The target was large ribosomal subunit protein bL25 from Pseudomonas putida.

Target sequence: MTDFILNAQARTDLGKGASRRLRHAASIPAVVYGGDKEAQSLTIVAKEIAKLFENEAAYSHVIELNVDGAKQNVVVKAMQRHPAKGFIMHADFVRVVAGQKLTAKVPVHFIGEEAPVKKGGEISHVVSEIEVSCEAKDLPEFIEVDLANAEVGTIIHLSDLKAPKGVEFVALAHGDDKAVANVHAPRVAPEAEGAAE

Starting nanobody (VHH), numbered sequentially along the chain: QVQLVESGGGLAKPGGSLRLSCVATGTIDGFSILGWYRQAPGKDRELVAEILTRYINNYADSVKGRFTISRDDAKNAVYLQMSDLKSEDTAVYYCNIRGPEWYGGEPEVYDYWGQGTRVTVSS

Computed backbone of the complex, before any changes:
Amino acid sequence: MTDFILNAQARTDLGKGASRRLRHAASIPAVVYGGDKEAQSLTIVAKEIAKLFENEAAYSHVIELNVDGAKQNVVVKAMQRHPAKGFIMHADFVRVVAGQKLTAKVPVHFIGEEAPVKKGGEISHVVSEIEVSCEAKDLPEFIEVDLANAEVGTIIHLSDLKAPKGVEFVALAHGDDKAVANVHAPRVAPEAEGAAE
Amino acid sequence: QVQLVESGGGLAKPGGSLRLSCVATGTIDGFSILGWYRQAPGKDRELVAEILTRYINNYADSVKGRFTISRDDAKNAVYLQMSDLKSEDTAVYYCNIRGPEWYGGEPEVYDYWGQGTRVTVSS
Repeated sequence: MTDFILNAQARTDLGKGASRRLRHAASIPAVVYGGDKEAQSLTIVAKEIAKLFENEAAYSHVIELNVDGAKQNVVVKAMQRHPAKGFIMHADFVRVVAGQKLTAKVPVHFIGEEAPVKKGGEISHVVSEIEVSCEAKDLPEFIEVDLANAEVGTIIHLSDLKAPKGVEFVALAHGDDKAVANVHAPRVAPEAEGAAE
Repeated sequence: QVQLVESGGGLAKPGGSLRLSCVATGTIDGFSILGWYRQAPGKDRELVAEILTRYINNYADSVKGRFTISRDDAKNAVYLQMSDLKSEDTAVYYCNIRGPEWYGGEPEVYDYWGQGTRVTVSS
């Protein structure tokens, strides 16, 4: 699994202009709040946070935030970027309580599409994300939907998928076996008679 | 200043449903954490549900699978759909928003609470 880890330091320089000085020194201000703890101002190395968020999954995943060696689970809530230059100016993190199950919308990755396409199928991705329930440690980056053995004319549902360990599909748990992908017969069927020519 | 107005509470029977609404008034640019808390008589206020990000929600174990939190940004509102109600769900329900607002690169963290709406579940 990809590690979502970010190091930070407790910030003690809070005055006017302090954030500008931090950015000049290649660091950015941030805040973590939520849970049962008071909000805490942070300093983060600009390169480290930028590298973490090159992975699109980091925006929708739990991050292990290390503040001066003290670990906590967080999610990114907001990020302010410079409108012209794009560097991160500051970031907001929200605490996730350890051991508690989350409900999260997780992106879907479709693989193995070439096989049904060779059989003349057209594939529709009915959903781009699936809502799951799991503990923070079990939250997947994505749900993989393998279509390699999918037959033309079938609909793939949540019940056809293998949920990752510790993960439950919320809709399925509530009796809603939602469609995920549809492998259509073509709207204009291939001319089998013509192919014989 | 932000004011939170809850509504939708009332009397329900076990197994019933209610939908709580919370509408925010005032000038605040978006909400960071939107949540519902509840407090039964003689007990501490406890988290019921919260929206952490557009991707991630958090629910108390006691309400998981029965309650659903949602938001409507156009109406500046947050909702709690309550289903399969039980007597232990009897409480005053409070809407909460929390988050930072940045002034000159410095965060000020706000924490606003509604007045509460009473839910009673009895046979």

All structures here were computed rather than measured, so every effect on binding is a prediction.

## Variant 1

Phe31Tyr and Ser32Tyr in the binder's CDR1, with Tyr55Phe in CDR2, ranked far lower than the starting design, which served as the baseline. Phe31 had grazed target Lys77, and the Ser32 backbone had hydrogen-bonded to it. Tyr55 had rested against target Tyr59 and Ser60 while pairing backbones with target Lys105. The variant could not be placed reliably on the target, so added bulk at position 32 was only a possible cause.

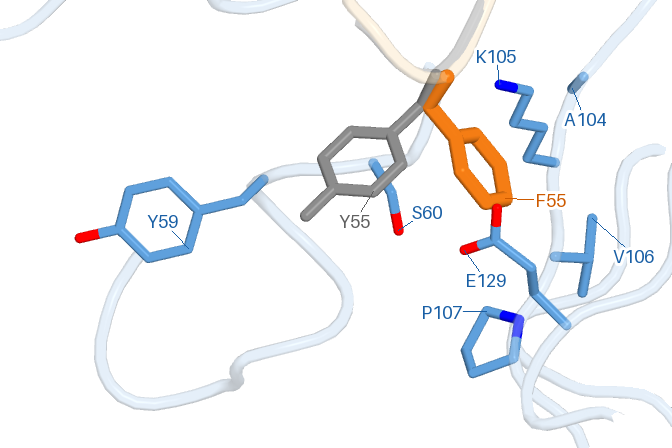
Tyr55Phe overlaid on the baseline pose near target Tyr59, Ser60 and Lys105, with the old side chain gray, the new one orange and target residues blue. Dashes in these pictures mark polar contacts in a single prediction; some don't hold up in repeat predictions, and the text doesn't count them.

## Variant 2

Ile33Val in CDR1, with Leu52Ile and Tyr55Phe in CDR2, was predicted to be strongly deleterious. Ile33 had packed against target Tyr33 and Val94, and the Leu52 backbone had bonded to target Lys77. No dependable model of the new complex emerged. The shorter valine may have covered that hydrophobic patch less well, although its effect could not be separated from the others.

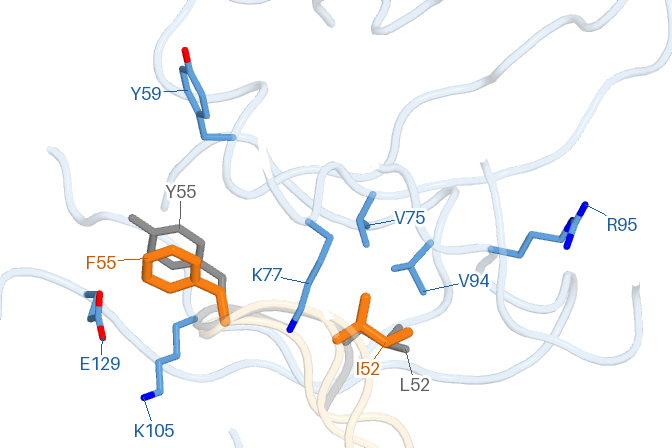
Tyr55Phe and Leu52Ile overlaid on the baseline pose, with target Tyr59, Val75 and Lys77.

## Variant 3

The CDR2 mutations Leu52Ile, Tyr55His and Ile56Gln gave a large predicted loss. Ile56 had sat against target Val75, Leu102 and Ala104, all nonpolar strand residues. The new contacts were uncertain, but glutamine plausibly suited this surface poorly, since burying an amide is costly unless it finds hydrogen-bond partners.

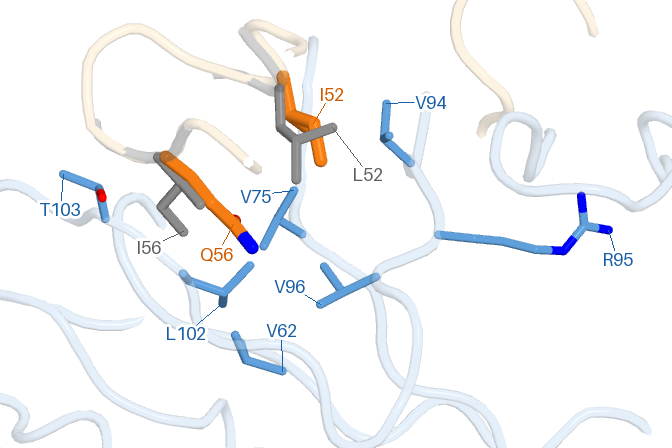
Ile56Gln and Leu52Ile superimposed on the baseline pose, with target Val75, Val94 and Leu102.

## Variant 4

With Arg98Asp, Pro100Ala and Tyr103Arg in CDR3, the nanobody was a much poorer predicted binder. Arg98 had hydrogen-bonded to the backbone of target Gly35, Pro100 had lain against target Val31, Tyr33 and Asp92, and Tyr103 had made no lasting contact. The variant's position was unresolved. Alanine may have offered too little surface, and aspartate could not have replaced arginine as a hydrogen-bond donor.

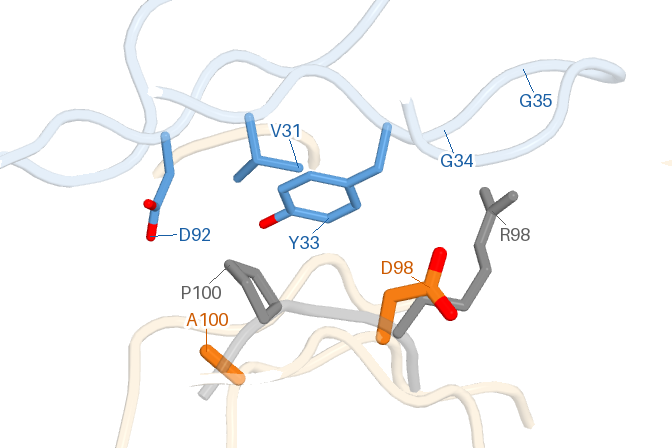
Pro100Ala and Arg98Asp laid onto the baseline pose, with target Val31, Tyr33 and Gly35.

## Variant 5

Phe31Leu, Arg54Ile, Tyr55Leu and Trp102Thr, spanning all three CDRs, underperformed badly in silico. Arg54 had only brushed target Lys105, but Trp102 had packed against target Pro29, Ala30, Val31 and His90 and hydrogen-bonded to target His90 and Asp92. Threonine is far too small to replace an indole ring, making it a likely contributor, though no trustworthy complex was available to confirm this.

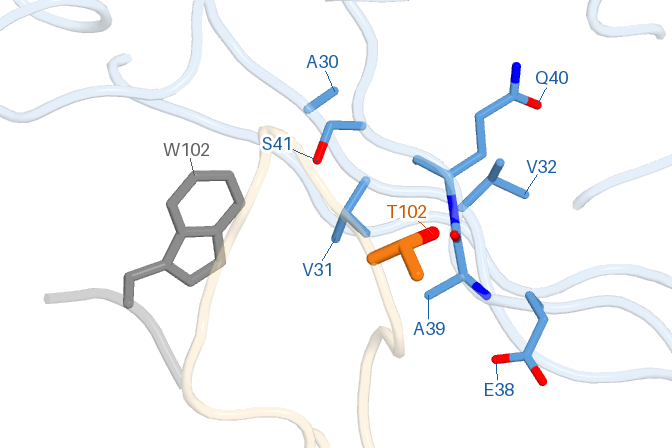
Trp102Thr overlaid on the baseline pose, with target Ala30 and Val31.

## Variant 6

Asn58Lys and Tyr59Ser in CDR2, with Gly99Leu in CDR3, ranked far lower than the baseline. Asn58 had hydrogen-bonded to target Gln100 and touched target Leu102, binder Tyr59 had leaned on target Thr103, and Gly99 had skimmed target Tyr33. Modeling settled on no clear arrangement. Losing the amide and the ring may have loosened this end of CDR2.

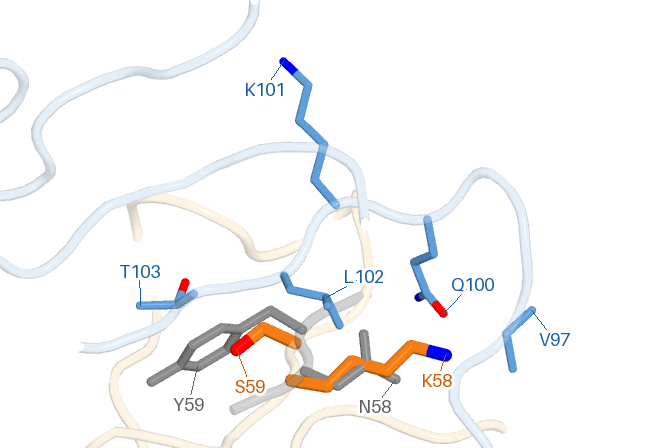
Asn58Lys and Tyr59Ser laid onto the baseline pose, with target Gln100, Leu102 and Thr103.

## Variant 7

Combining Phe31Pro in CDR1 with Arg54Tyr and Tyr55Ile in CDR2 produced a large predicted loss. Of the original residues, only Tyr55 had made substantial contact. The variant lacked a credible placement, but proline could have distorted CDR1, and the branched isoleucine might have fitted target Tyr59 and Ser60 less well than a flat ring.

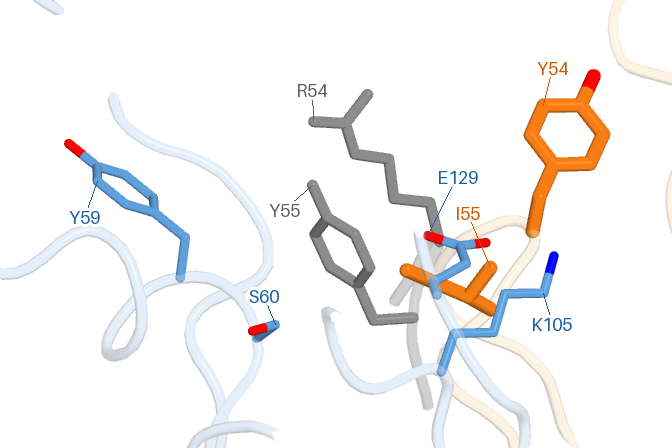
Tyr55Ile and Arg54Tyr overlaid on the baseline pose, with target Tyr59, Ser60 and Lys105.

## Variant 8

Ile56Val and Tyr59Lys in CDR2, with Arg98Ser and Glu106Asp in CDR3, were predicted to be highly deleterious. Glu106 had formed a salt bridge with target Arg11, hydrogen-bonded to target Ser19 and lain against target Leu14 and Gly15. Aspartate kept the charge with less reach, just as valine kept a smaller nonpolar surface at position 56. Either shortening might have mattered, but the new contacts could not be established.

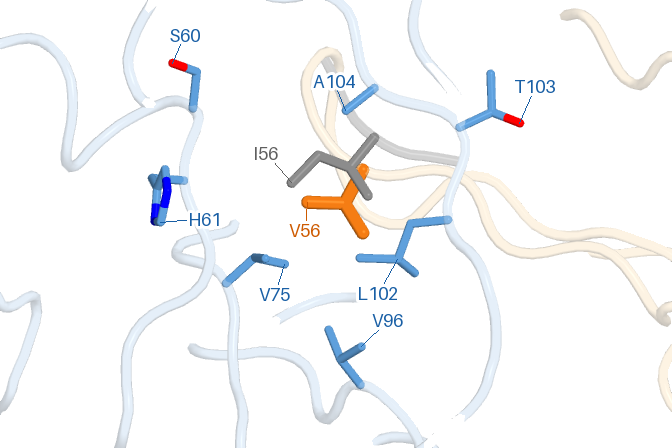
Ile56Val superimposed on the baseline pose, with target Val75, Leu102 and Ala104.

## Variant 9

Phe31Val and Ile33Phe in CDR1, with Tyr59Phe in CDR2, made a far poorer predicted binder. No reliable binding geometry was found. A rigid phenyl ring may have crowded target Tyr33 and Val94 where Ile33 had fitted, since a hydrophobic replacement must also match in shape.

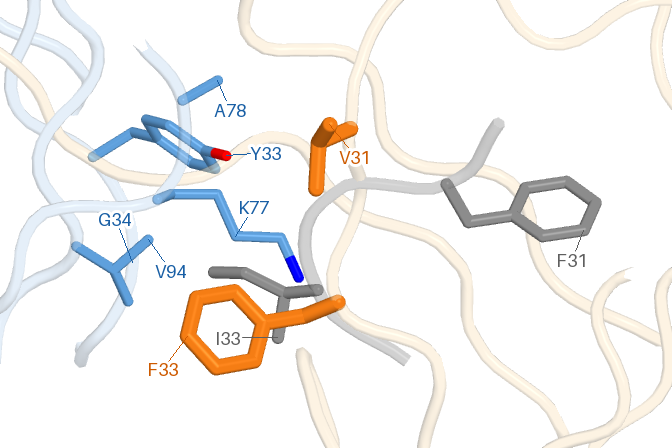
Ile33Phe and Phe31Val overlaid on the baseline pose, with target Tyr33, Lys77 and Val94.

## Variant 10

Ile56Gln in CDR2, with Pro100Val and Trp102Ser in CDR3, underperformed severely in silico. Polar side chains replaced both the isoleucine beside target Leu102 and the tryptophan beside target His90. The complex could not be modeled with confidence. Weakening two hydrophobic contacts at once was a plausible explanation, and the effect of Val100 remained unknown.

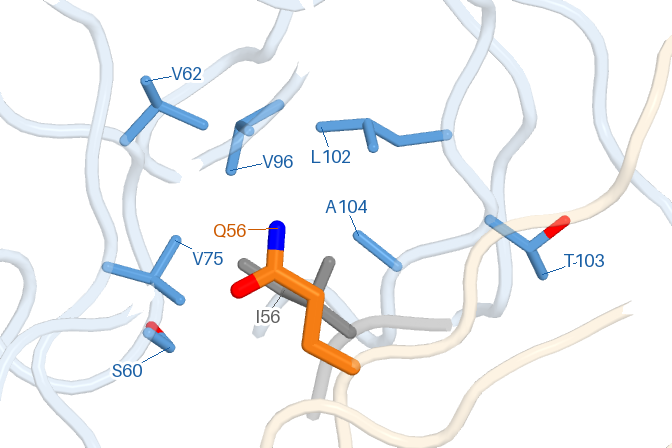
Ile56Gln laid onto the baseline pose, with target Val75, Leu102 and Ala104.

## Variant 11

Asn58His and Tyr59Phe in CDR2, with Trp102Leu and Gly105Leu in CDR3, ranked far lower, leaving the starting design as the baseline. The Gly105 backbone had bonded to target Ser19, perhaps in a conformation difficult for leucine. At position 102, leucine could not supply the indole's hydrogen bonding. Both explanations were tentative because the variant had no well-defined placement.

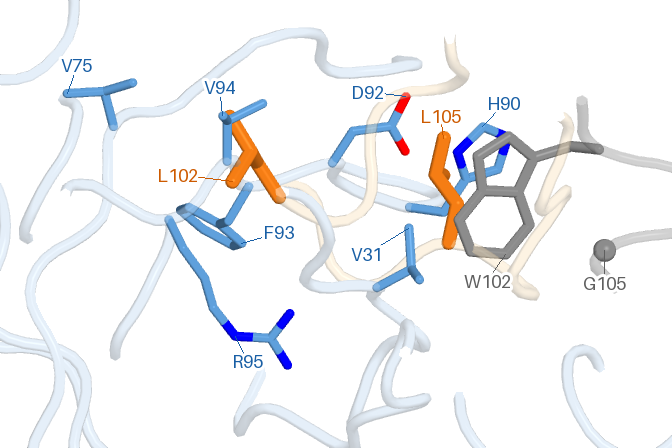
Trp102Leu and Gly105Leu overlaid on the baseline pose, with target Val31, His90 and Asp92.

## Variant 12

Phe31Ser, Asn58Gln and Arg98Asn, one in each CDR, gave a large predicted gain and were carried forward as the new baseline. Ser31 made a backbone hydrogen bond to target Tyr33, replacing a marginal contact with target Lys77. Position 58 exchanged target Gln100 and Leu102 for hydrogen bonds to the backbone of target Arg95 and Val97, plus packing against that valine. Asn98 bonded to the target backbone at Gly34 instead of Gly35.

Elsewhere, Leu52 gained contact with target Val75, while Glu106 lost contact with target Leu14. Glutamine's extra methylene may have brought its amide within reach of new partners, but no single mutation could be credited.

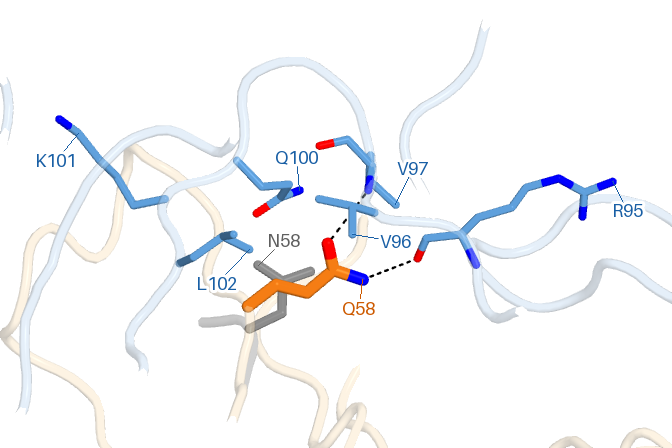
Asn58Gln with target Arg95, Val97 and Gln100.

## Variant 13

The CDR3 mutations Glu106Phe, Pro107Leu and Val109Phe were predicted to be strongly deleterious relative to the new baseline. Pro107 had rested on target Val31, and Val109 on target Ala39. Although the resulting interface was undetermined, phenylalanine could not have preserved the Glu106 salt bridge to target Arg11, and the enlarged neighbors may also have fitted poorly.

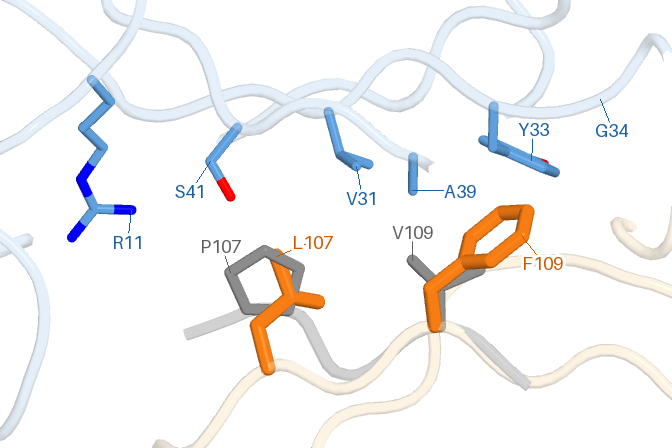
Pro107Leu and Val109Phe laid onto the baseline pose, with target Val31 and Ala39.

## Variant 14

Gly30Ser and Ile33Leu in CDR1, with Thr53Asn and Asn57Thr in CDR2, outperformed the baseline in silico, and all four were kept. Ser30 lightly touched target Lys77, where glycine had made no steady contact. Leu33 retained target Tyr33 and Val94 but no longer met Lys77. Asn53 traded packing against target Val75 for a hydrogen bond to the backbone of target Val76, and Thr57 preserved the backbone pairing with target Thr103.

Tyr55 and Ile56 also gained packing against target Tyr59 and His61, respectively, while Ser31 lost its hydrogen bond. Together these shifts suggested a better-seated CDR2.

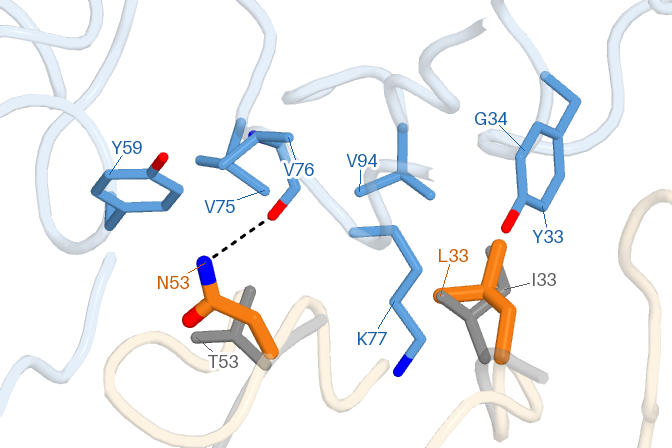
Ile33Leu and Thr53Asn with target Tyr33, Val76 and Val94.

## Variant 15

Ser32Arg in CDR1, with Tyr55Arg and Ile56Tyr in CDR2, ranked far lower. Arg32 kept the backbone bond to target Lys77. Arg55 hydrogen-bonded to target Ser60 and Lys105 but lost the aromatic packing against target Tyr59. Tyr56 left target His61, bonded to the backbone of target Ser60 and spread across target Val75, Leu102, Ala104 and Leu139.

Farther away, Glu50 and Glu106 gained hydrogen bonds to target Gly35 and Ser19, respectively. However, framework Arg45 lost its salt bridge to target Asp36, and Ala60 and Gly105 lost backbone bonds to target Gln100 and Arg11. This mixed exchange did not clearly explain so large a predicted loss.

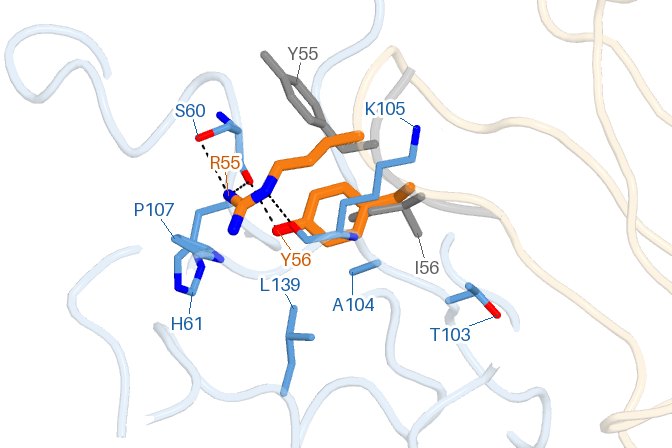
Ile56Tyr and Tyr55Arg with target Ser60, Ala104, Lys105 and Leu139.

## Variant 16

Leu33Lys in CDR1, Tyr59Arg in CDR2, and Asn98Val and Gly99Ser in CDR3 yielded a much poorer predicted binder. Binder Tyr59 had paired backbones with target Lys101, whereas Asn98 and Gly99 had made only glancing contacts around target Tyr33. No convincing complex was obtained. Placing a charge where Leu33 had covered target Tyr33 and Val94 was a likely penalty.

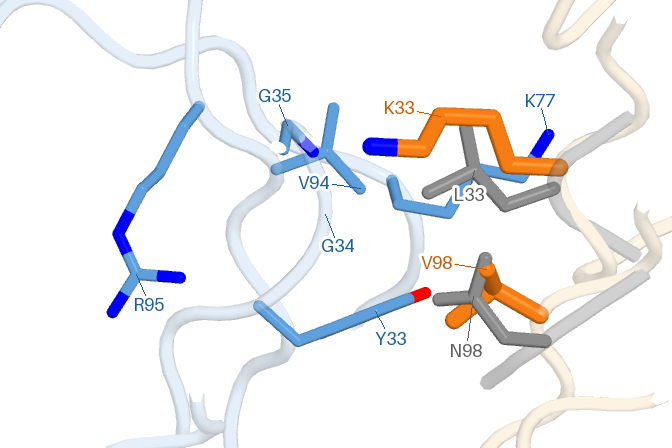
Leu33Lys and Asn98Val overlaid on the baseline pose, with target Tyr33, Gly34 and Val94.

## Variant 17

Ser32Ile, Tyr59Phe and Gly105Gln, one per CDR, brought a large predicted loss. The original residues had used their backbones to bond to target Lys77, Lys101 and Arg11, respectively. The variant's orientation remained uncertain. Side chains influence backbone shape, so replacing the flexible glycine, for example, might have disturbed such a bond indirectly.

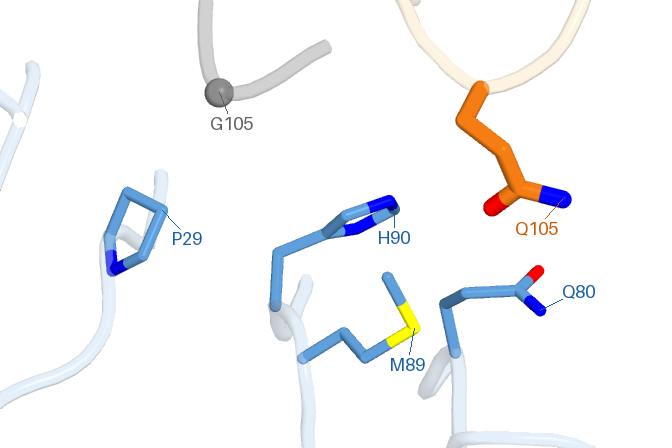
Gly105Gln superimposed on the baseline pose, with target Pro29 and His90.

## Variant 18

Gly99Arg, Pro100Val and Asp111Ser in CDR3 were predicted to be beneficial together and were retained. Val100 met target Val31, Tyr33 and Asp92, as proline had. Arg99 gave up glycine's faint contact with target Tyr33, and position 111 had no steady partner before or after.

Elsewhere, binder Tyr59 gained a backbone bond to target Gln100, Glu106 regained target Leu14, and Val109 reached target Tyr33. The predicted gain may therefore have been indirect, arising from a small adjustment of the loop.

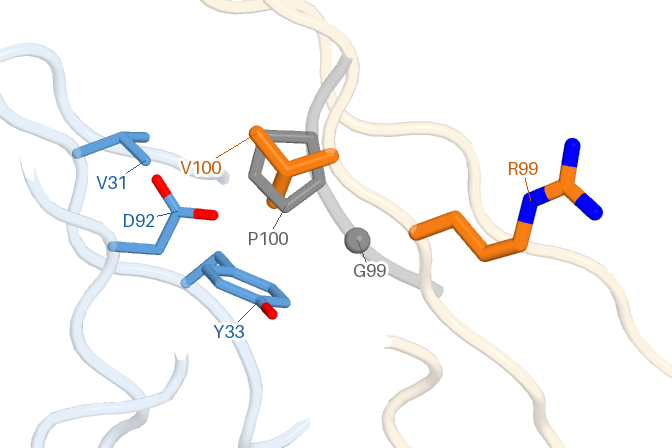
Pro100Val and Gly99Arg with target Val31, Tyr33 and Asp92.

## What the predictions favored

Variant 18 was the best design overall and a far better predicted binder than the start. It carried Gly30Ser, Phe31Ser, Ile33Leu, Thr53Asn, Asn57Thr, Asn58Gln, Arg98Asn, Gly99Arg, Pro100Val and Asp111Ser, and its interface was modeled with confidence.

Final sequence: QVQLVESGGGLAKPGGSLRLSCVATGTIDSSSLLGWYRQAPGKDRELVAEILNRYITQYADSVKGRFTISRDDAKNAVYLQMSDLKSEDTAVYYCNINRVEWYGGEPEVYSYWGQGTRVTVSS

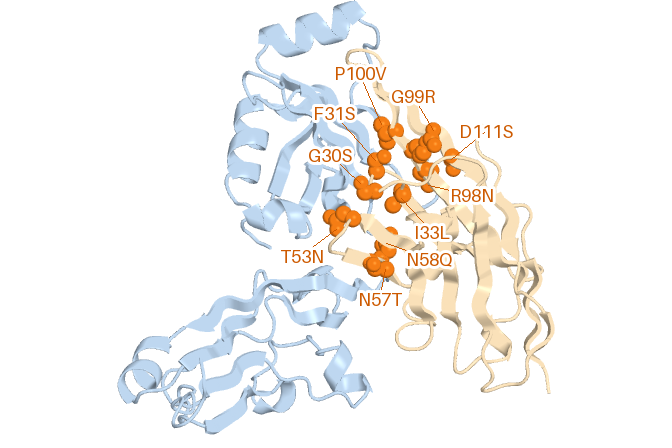
The whole final complex, with the target pale blue, the binder pale orange and side chains that differ from the start as orange spheres.

The predictions favored closely fitted nonpolar side chains over the target's strands: leucine or isoleucine at binder position 33, isoleucine at 56, and valine or proline at 100. In CDR3, Trp102 supplied both packing and hydrogen bonds near target His90 and Asp92, Gly105 and the acidic Glu106 engaged target Arg11 and Ser19, and Pro107 and Val109 added compact hydrophobic contacts.

In CDR2, the favored arrangement paired the backbones of binder residues 55, 57 and 59 with target Lys105, Thr103 and Lys101. It kept tyrosines at 55 and 59 and used amides at 53 and 58 to reach the target's backbone. The binder backbone at 30, 32 and 52 held target Lys77, while framework Arg45 and Asp61 formed salt bridges with target Asp36 and Lys101.

The predictions disfavored combinations that shrank Trp102, replaced Tyr55, Gly105 or Glu106, or put polar or aromatic side chains at 33 or 56. Because mutations always came in groups, these preferences remained inferences: Pro100Val appeared both in a large predicted loss and in the best design.